# Substitutions in a minibinder against proteasome assembly chaperone 4

The target was proteasome assembly chaperone 4 from Mucorales.

Target sequence: MAEPRFMIHQATHLFMTDPIYFQIVQMQGANMVWVGKQSGKMGDLAVSVPAFGSQNIPSATTVLGSDVKEYSRNLARRLALKYGEQFYVSLDISSQDDMLNAFVEKKLNELVKTTLV

Starting binder: DEETESYYLDDINPDSISDNEVYQRINPVGYKLQKAIEKAMEKLKKGKEDPEEIEKKLIKELKEIIKEYNKEIEEQ

This is the structural model for those sequences.
């Protein structure tokens, strides 16, 4: 039985002129995702688990922060559905900016795909 | 500009991992969060404790770690 290996993956992307920072702490069957800005502040936190047994849709719950638009929760749910793993997602970005939110999801998916190698 | 960096966390000293100041700041808290989650996952795998209590304790621990970290960076 192999012992788990944990990796940190990170990438920085410019949204217009603003750098957006991405980090994934990859565990065995779970991932801690942070997306934020230069301060390094951790924003809203949501957790999701993949569907098992009789459920077809992953469950997701907001753990910390305001869930006004439910973006961190919905992103965590979509990631768990797509990759079949647990995701903890902390976002320190404005949930009011739909263009930024789409950019973040696109770049985050690109980064998650590199972890599947 | 958009280079992905990856490294193993098992025995990594968080203070020495990255030259980027943002990642240097967040990496130690990422390590604490990872350890809390790993501990909860081990308890769930053993199956000797109530899963709802394990999750409740994990969530409380994650909140405290994040709140302490955010307070620390706001005081800089």

All structures, and all gains, losses and neutral effects described here, were computed rather than measured.

## Step 1: L62Y

Once L62Y was introduced, the binder was predicted to bind far more weakly. In the binder's second helix, tyrosine met target L45 and Y88 just as leucine had, but binder I66 lost touch with L45. A rigid, polar-tipped ring may have suited this hydrophobic patch poorly.

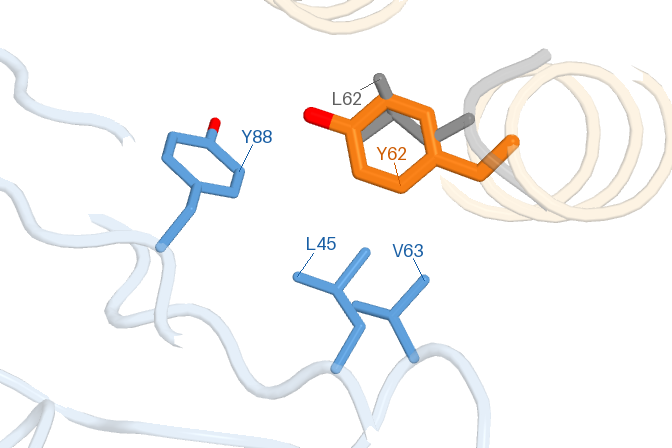
L62Y near target L45, V63 and Y88, with the old side chain gray, the new one orange and target residues blue. Each close-up shows one of several predicted models, with close polar atoms joined by dashes; the text counts only contacts that most of the models share.

## Step 2: L58I

The predicted outcome of L58I was a greatly destabilized complex. This second-helix leucine had rested against target Y88, and the variant could not be placed reliably. Isoleucine is equally hydrophobic, so its branching closer to the backbone may have been the difficulty.

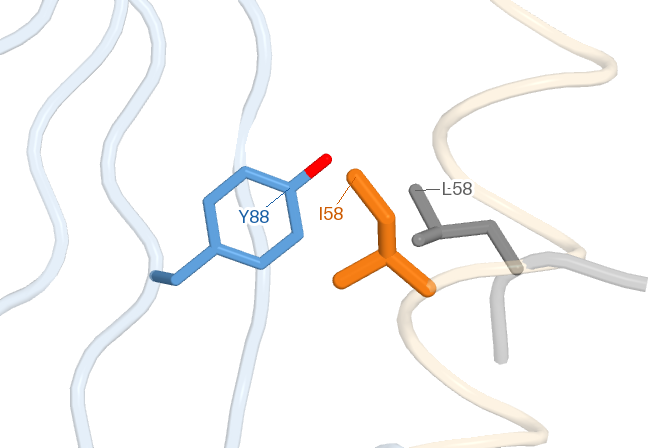
L58I beside target Y88, laid onto the earlier pose.

## Step 3: E74K

Scoring placed E74K far below the running best in predicted binding. The glutamate, near the end of the second helix, had only grazed target K41. The variant had no dependable pose, though repulsion between the lysines was a plausible cause.

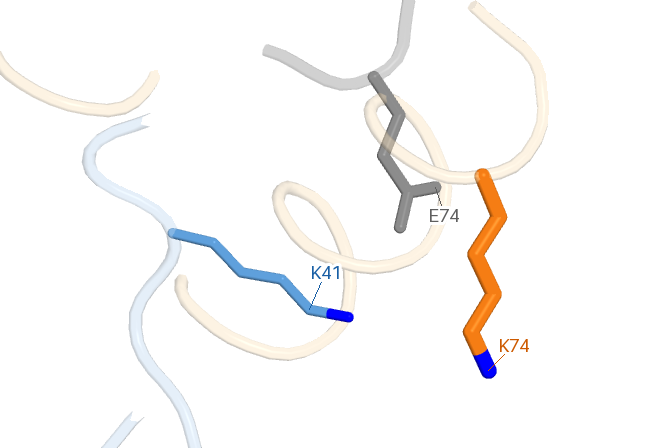
E74K beside target K41, laid onto the earlier pose.

## Step 4: I26F and L62F

With I26F and L62F, the binder became much weaker in the model. In the first helix, F26 kept the isoleucine's contacts with target W34 and M42 and added Q23, while F62 still met target L45 and Y88. These contacts did not explain the loss, and neither ring was tested alone.

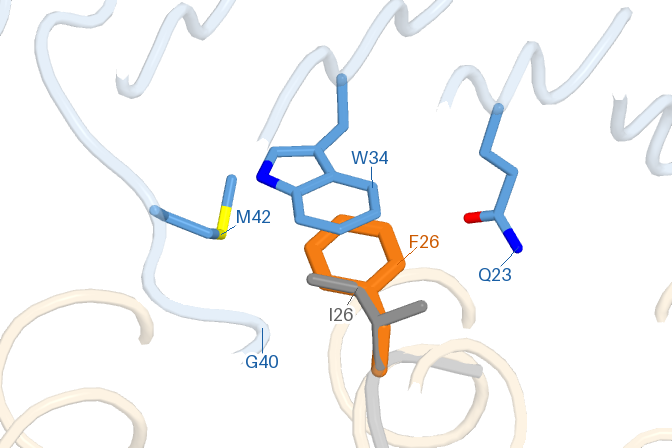
I26F among target Q23, W34, G40 and M42.

## Step 5: R25K and K63L

Together, R25K and K63L were predicted to destabilize the complex severely. First-helix R25 had hydrogen-bonded to the backbone of target Q38 and S39. Second-helix K63 had bonded to the backbone of target V63 and lain along V63 and L64. Lysine has less reach than arginine and leucine lacks a side-chain donor, but without a trustworthy pose the cause stayed open.

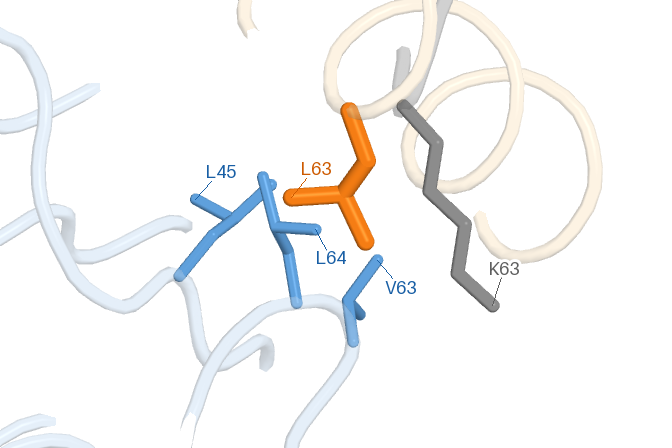
K63L near target L45, V63 and L64, laid onto the earlier pose.

## Step 6: I26K and L62F

The pairing of I26K and L62F ranked far below the running best in predicted binding. No convincing pose emerged. A charge beside hydrophobic target W34 and M42, where I26 had sat, could be costly, but L62F was also shared with step 4 and might have contributed.

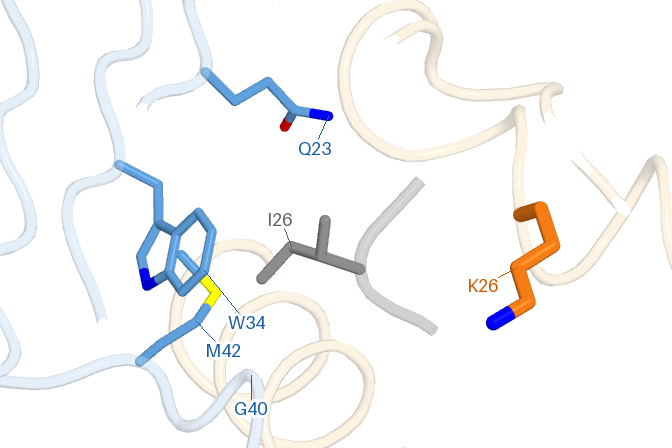
I26K near target Q23, W34 and M42, laid onto the earlier pose.

## Step 7: T4L and I66Y

Once T4L and I66Y were in place, predicted binding fell sharply. In the binder's N-terminal loop, leucine turned the threonine's glancing contacts into packing against target L111 and T115. Second-helix Y66 kept target M42, L45 and L64 and added a hydrogen bond to S90. These apparent gains left the drop unexplained.

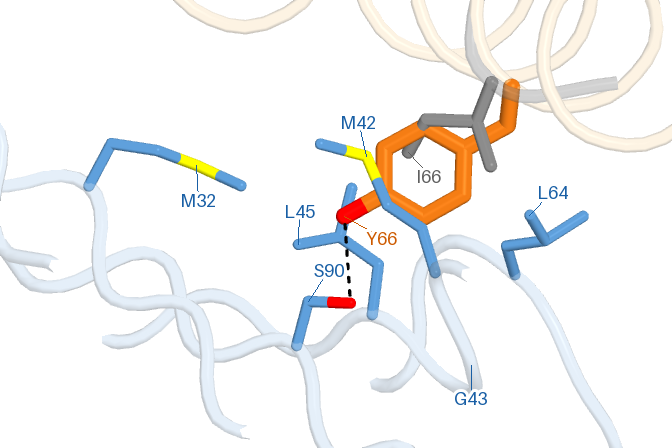
I66Y among target M42, L45, L64 and S90.

## Step 8: T4I and Q34A

The computed outcome of T4I with Q34A was a more stable complex, and both were carried forward. Isoleucine nestled against L111, T114 and T115 of a target helix, a surface that threonine had at most brushed.

First-helix A34 kept the glutamine's partners, target F6, V25 and M27. Binder Y31 and K35 now reached F6 too, although binder Y7 lost its hydrogen bond to target Q10. Better hydrophobic cover at position 4, a closer approach allowed by alanine, or both could account for the gain.

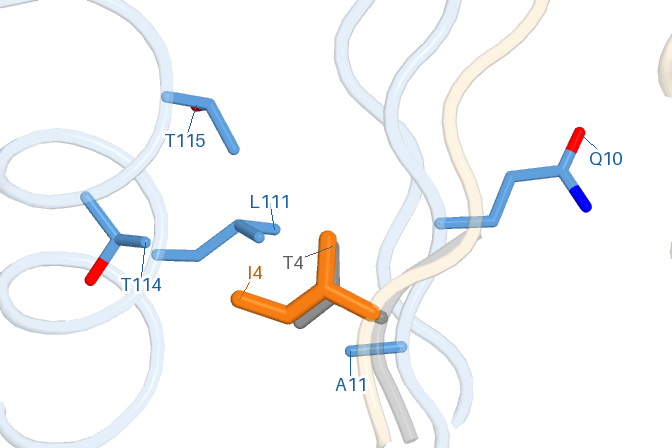
T4I beside target L111, T114 and T115.

## Step 9: Y7V and M41W

Scoring put Y7V with M41W below the new running best in predicted binding. In the binder's strand, valine preserved the backbone pairing with target I8. At first-helix position 41, methionine had lain against target A30, whereas tryptophan only skimmed Q28, G29 and Q86. The ring may have fitted poorly, though valine's share was unknown.

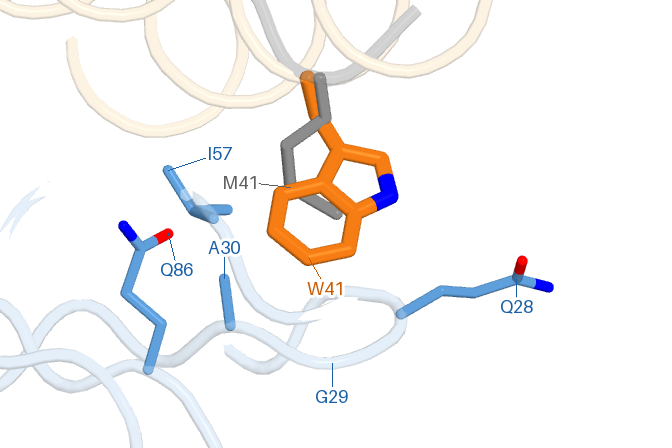
M41W near target Q28, G29, A30 and Q86.

## Step 10: S6D and R25E

With S6D and R25E, the binder was predicted to be far weaker, and its pose was uncertain. Strand residue S6 had hydrogen-bonded to target H9. Glutamate cannot donate arginine's bonds to the backbone of target Q38 and S39, a possible cause that could not be separated from S6D.

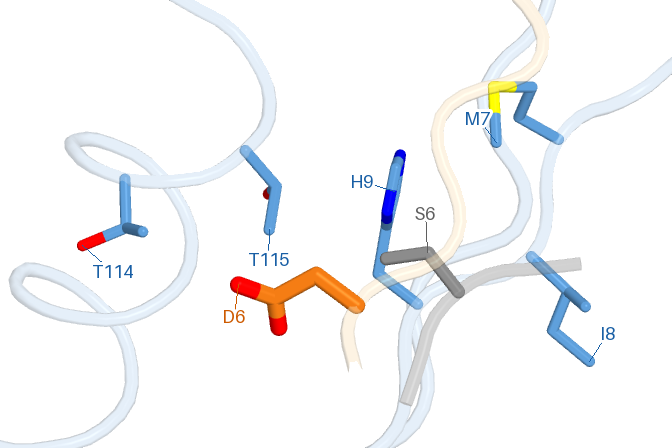
S6D near target M7, I8 and H9, laid onto the earlier pose.

## Step 11: Y7F

Y7F left the modelled stability of the complex about unchanged and was not kept. Phenylalanine maintained the strand's backbone pairing with target I8 and leaned against I8 and Q10. The tyrosine hydroxyl therefore seemed dispensable.

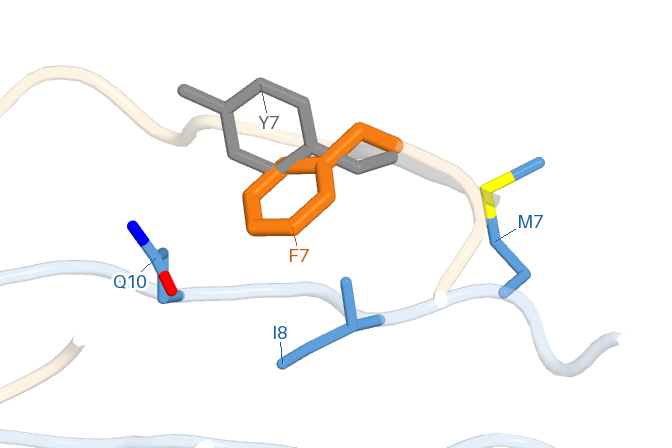
Y7F beside target M7, I8 and Q10.

## Step 12: L33I and I37T

The combination of L33I and I37T fell below the running best in predicted binding. In the first helix, position 33 kept target M32 but lost M42, while position 37 kept M27 but lost M32 and Y88. Thinner coverage of this hydrophobic surface probably explained the decline.

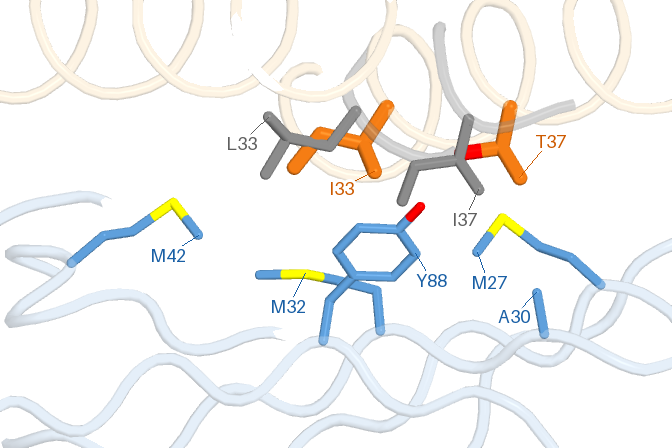
L33I and I37T among target M27, M32, M42 and Y88.

## Step 13: L62W and E74S

Once L62W and E74S were introduced, the binder was predicted to be weaker. Tryptophan kept target Y88 but traded L45 for M32, and serine gave up the salt bridge that E74 made with target K41 in the running best. Either could have mattered. The loss was milder than with L62Y, so bulk alone seemed a poor explanation at position 62.

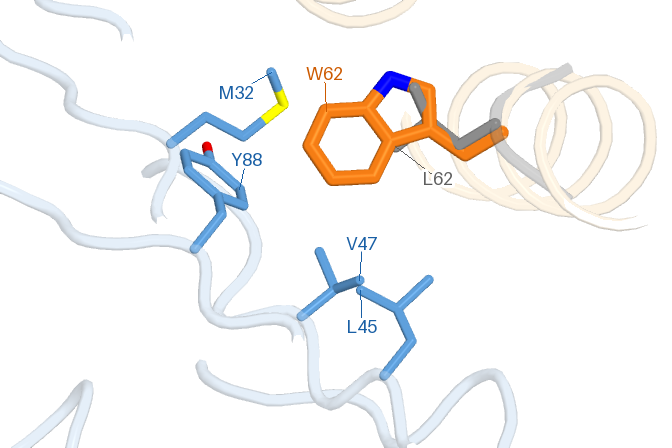
L62W among target M32, L45, V47 and Y88.

## Step 14: Y23L and I26P

The predicted outcome of Y23L with I26P was a destabilized complex. First-helix Y23 had contacted target Q10 and Y21 and hydrogen-bonded to T12 and the backbone of A11 and F22. Leucine merely grazed Q10. P26 lost target M42 and met Y21, W34, Q38 and G40, while binder V22 lost its hold on that area. Proline may have distorted the helix.

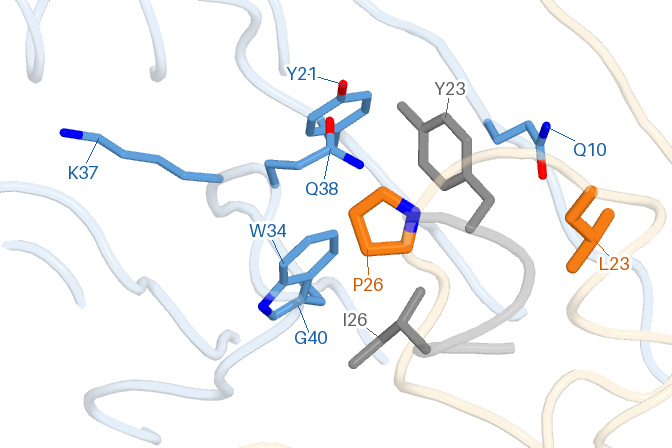
Y23L and I26P near target Q10, Y21, W34 and Q38, with the old binder laid onto the new pose.

## Step 15: Y23I

Scoring placed Y23I roughly level with the running best in predicted binding, and it was not adopted. Isoleucine touched only target Q10 and lost the tyrosine's hydrogen bonds, while binder E5 and Y7 gained bonds to Q10, perhaps compensating. This tolerance cast suspicion on the proline in step 14, without isolating it.

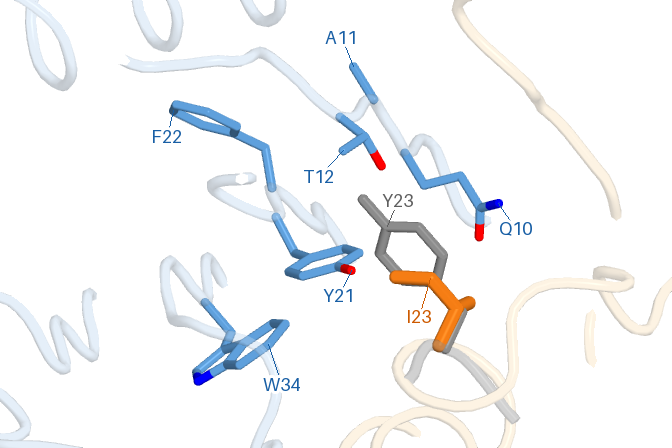
Y23I near target Q10, T12, Y21 and F22.

## Step 16: E5K

With E5K, the binder became tighter in the model, and the substitution joined the running best. Lysine kept this strand position's backbone pairing with target Q10. The gains lay elsewhere: binder D11 met target E3, binder R25 settled against target S39, and binder Y31 bonded to the backbone of target P4. Reducing the acidic binder's negative charge may have helped, but no direct contact explained the benefit.

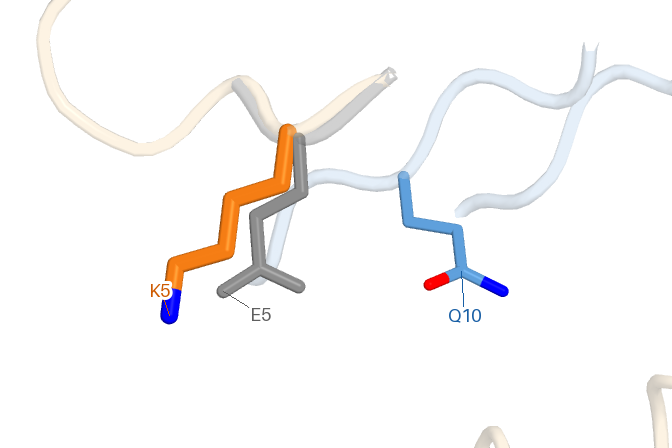
E5K beside target Q10.

## Step 17: Y23F and K63R

Y23F with K63R left the predicted stability essentially unchanged, and neither was retained. Phenylalanine lay against target Q10, Y21 and F22 without the tyrosine's hydrogen bonds, again suggesting that these were optional. Arginine kept target V63 but lost L64.

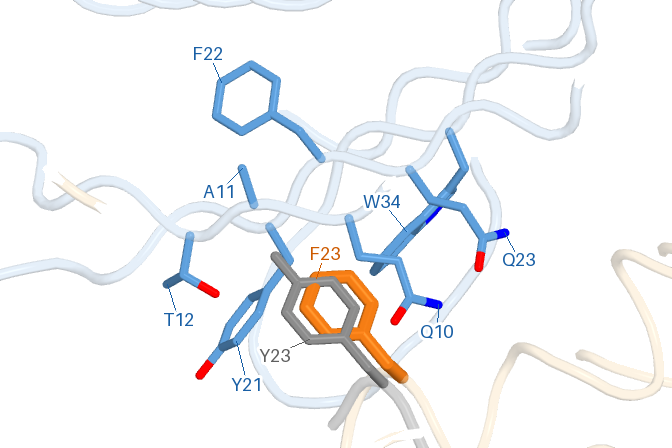
Y23F among target Q10, T12, Y21 and F22.

## Step 18: E2G

E2G ranked about level with the running best in predicted binding and was set aside. In the N-terminal loop, E2 had no lasting target contact, whereas glycine paired with the backbone of target T12. Binder E74 meanwhile lost its salt bridge to target K41, so the changes may have offset each other.

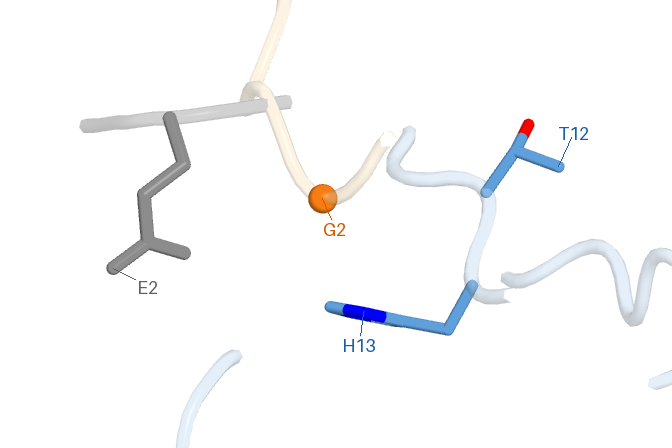
E2G near target T12 and H13, with the old binder laid onto the new pose.

## The overall best design

The best design carried T4I, E5K and Q34A. It was predicted to bind far better than the starting binder, with a confidently modelled interface.

Final binder: DEEIKSYYLDDINPDSISDNEVYQRINPVGYKLAKAIEKAMEKLKKGKEDPEEIEKKLIKELKEIIKEYNKEIEEQ

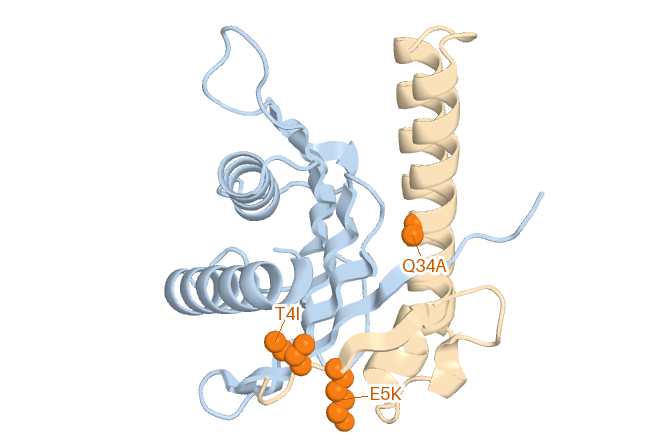
The final complex, with the target pale blue, the binder pale orange and the substituted side chains as orange spheres.

## What this target wants from a binder

The predictions favored a binder strand whose positions 5, 7 and 9 paired with the backbone of target Q10, I8 and F6, with lysine preferred to glutamate at position 5. They also favored, as a pair, isoleucine at position 4 against the target helix and a small alanine at 34 beside target F6.

Binder I26, L33, I37, L58, L62 and I66 supplied aliphatic packing around target M27, M32, W34, M42, L45 and Y88. Every variant altering them lost predicted affinity, although most carried a second substitution. The clearest cases favored leucine over isoleucine at 58 and over tyrosine at 62.

Among polar residues, the models favored keeping R25 by the target Q38–S39 backbone and avoiding lysine at 74, opposite target K41. Positions 2, 7 and 23 tolerated some change. Aromatic rings at 26, 41, 62 and 66 appeared only in designs predicted to be weaker, even when they added contacts.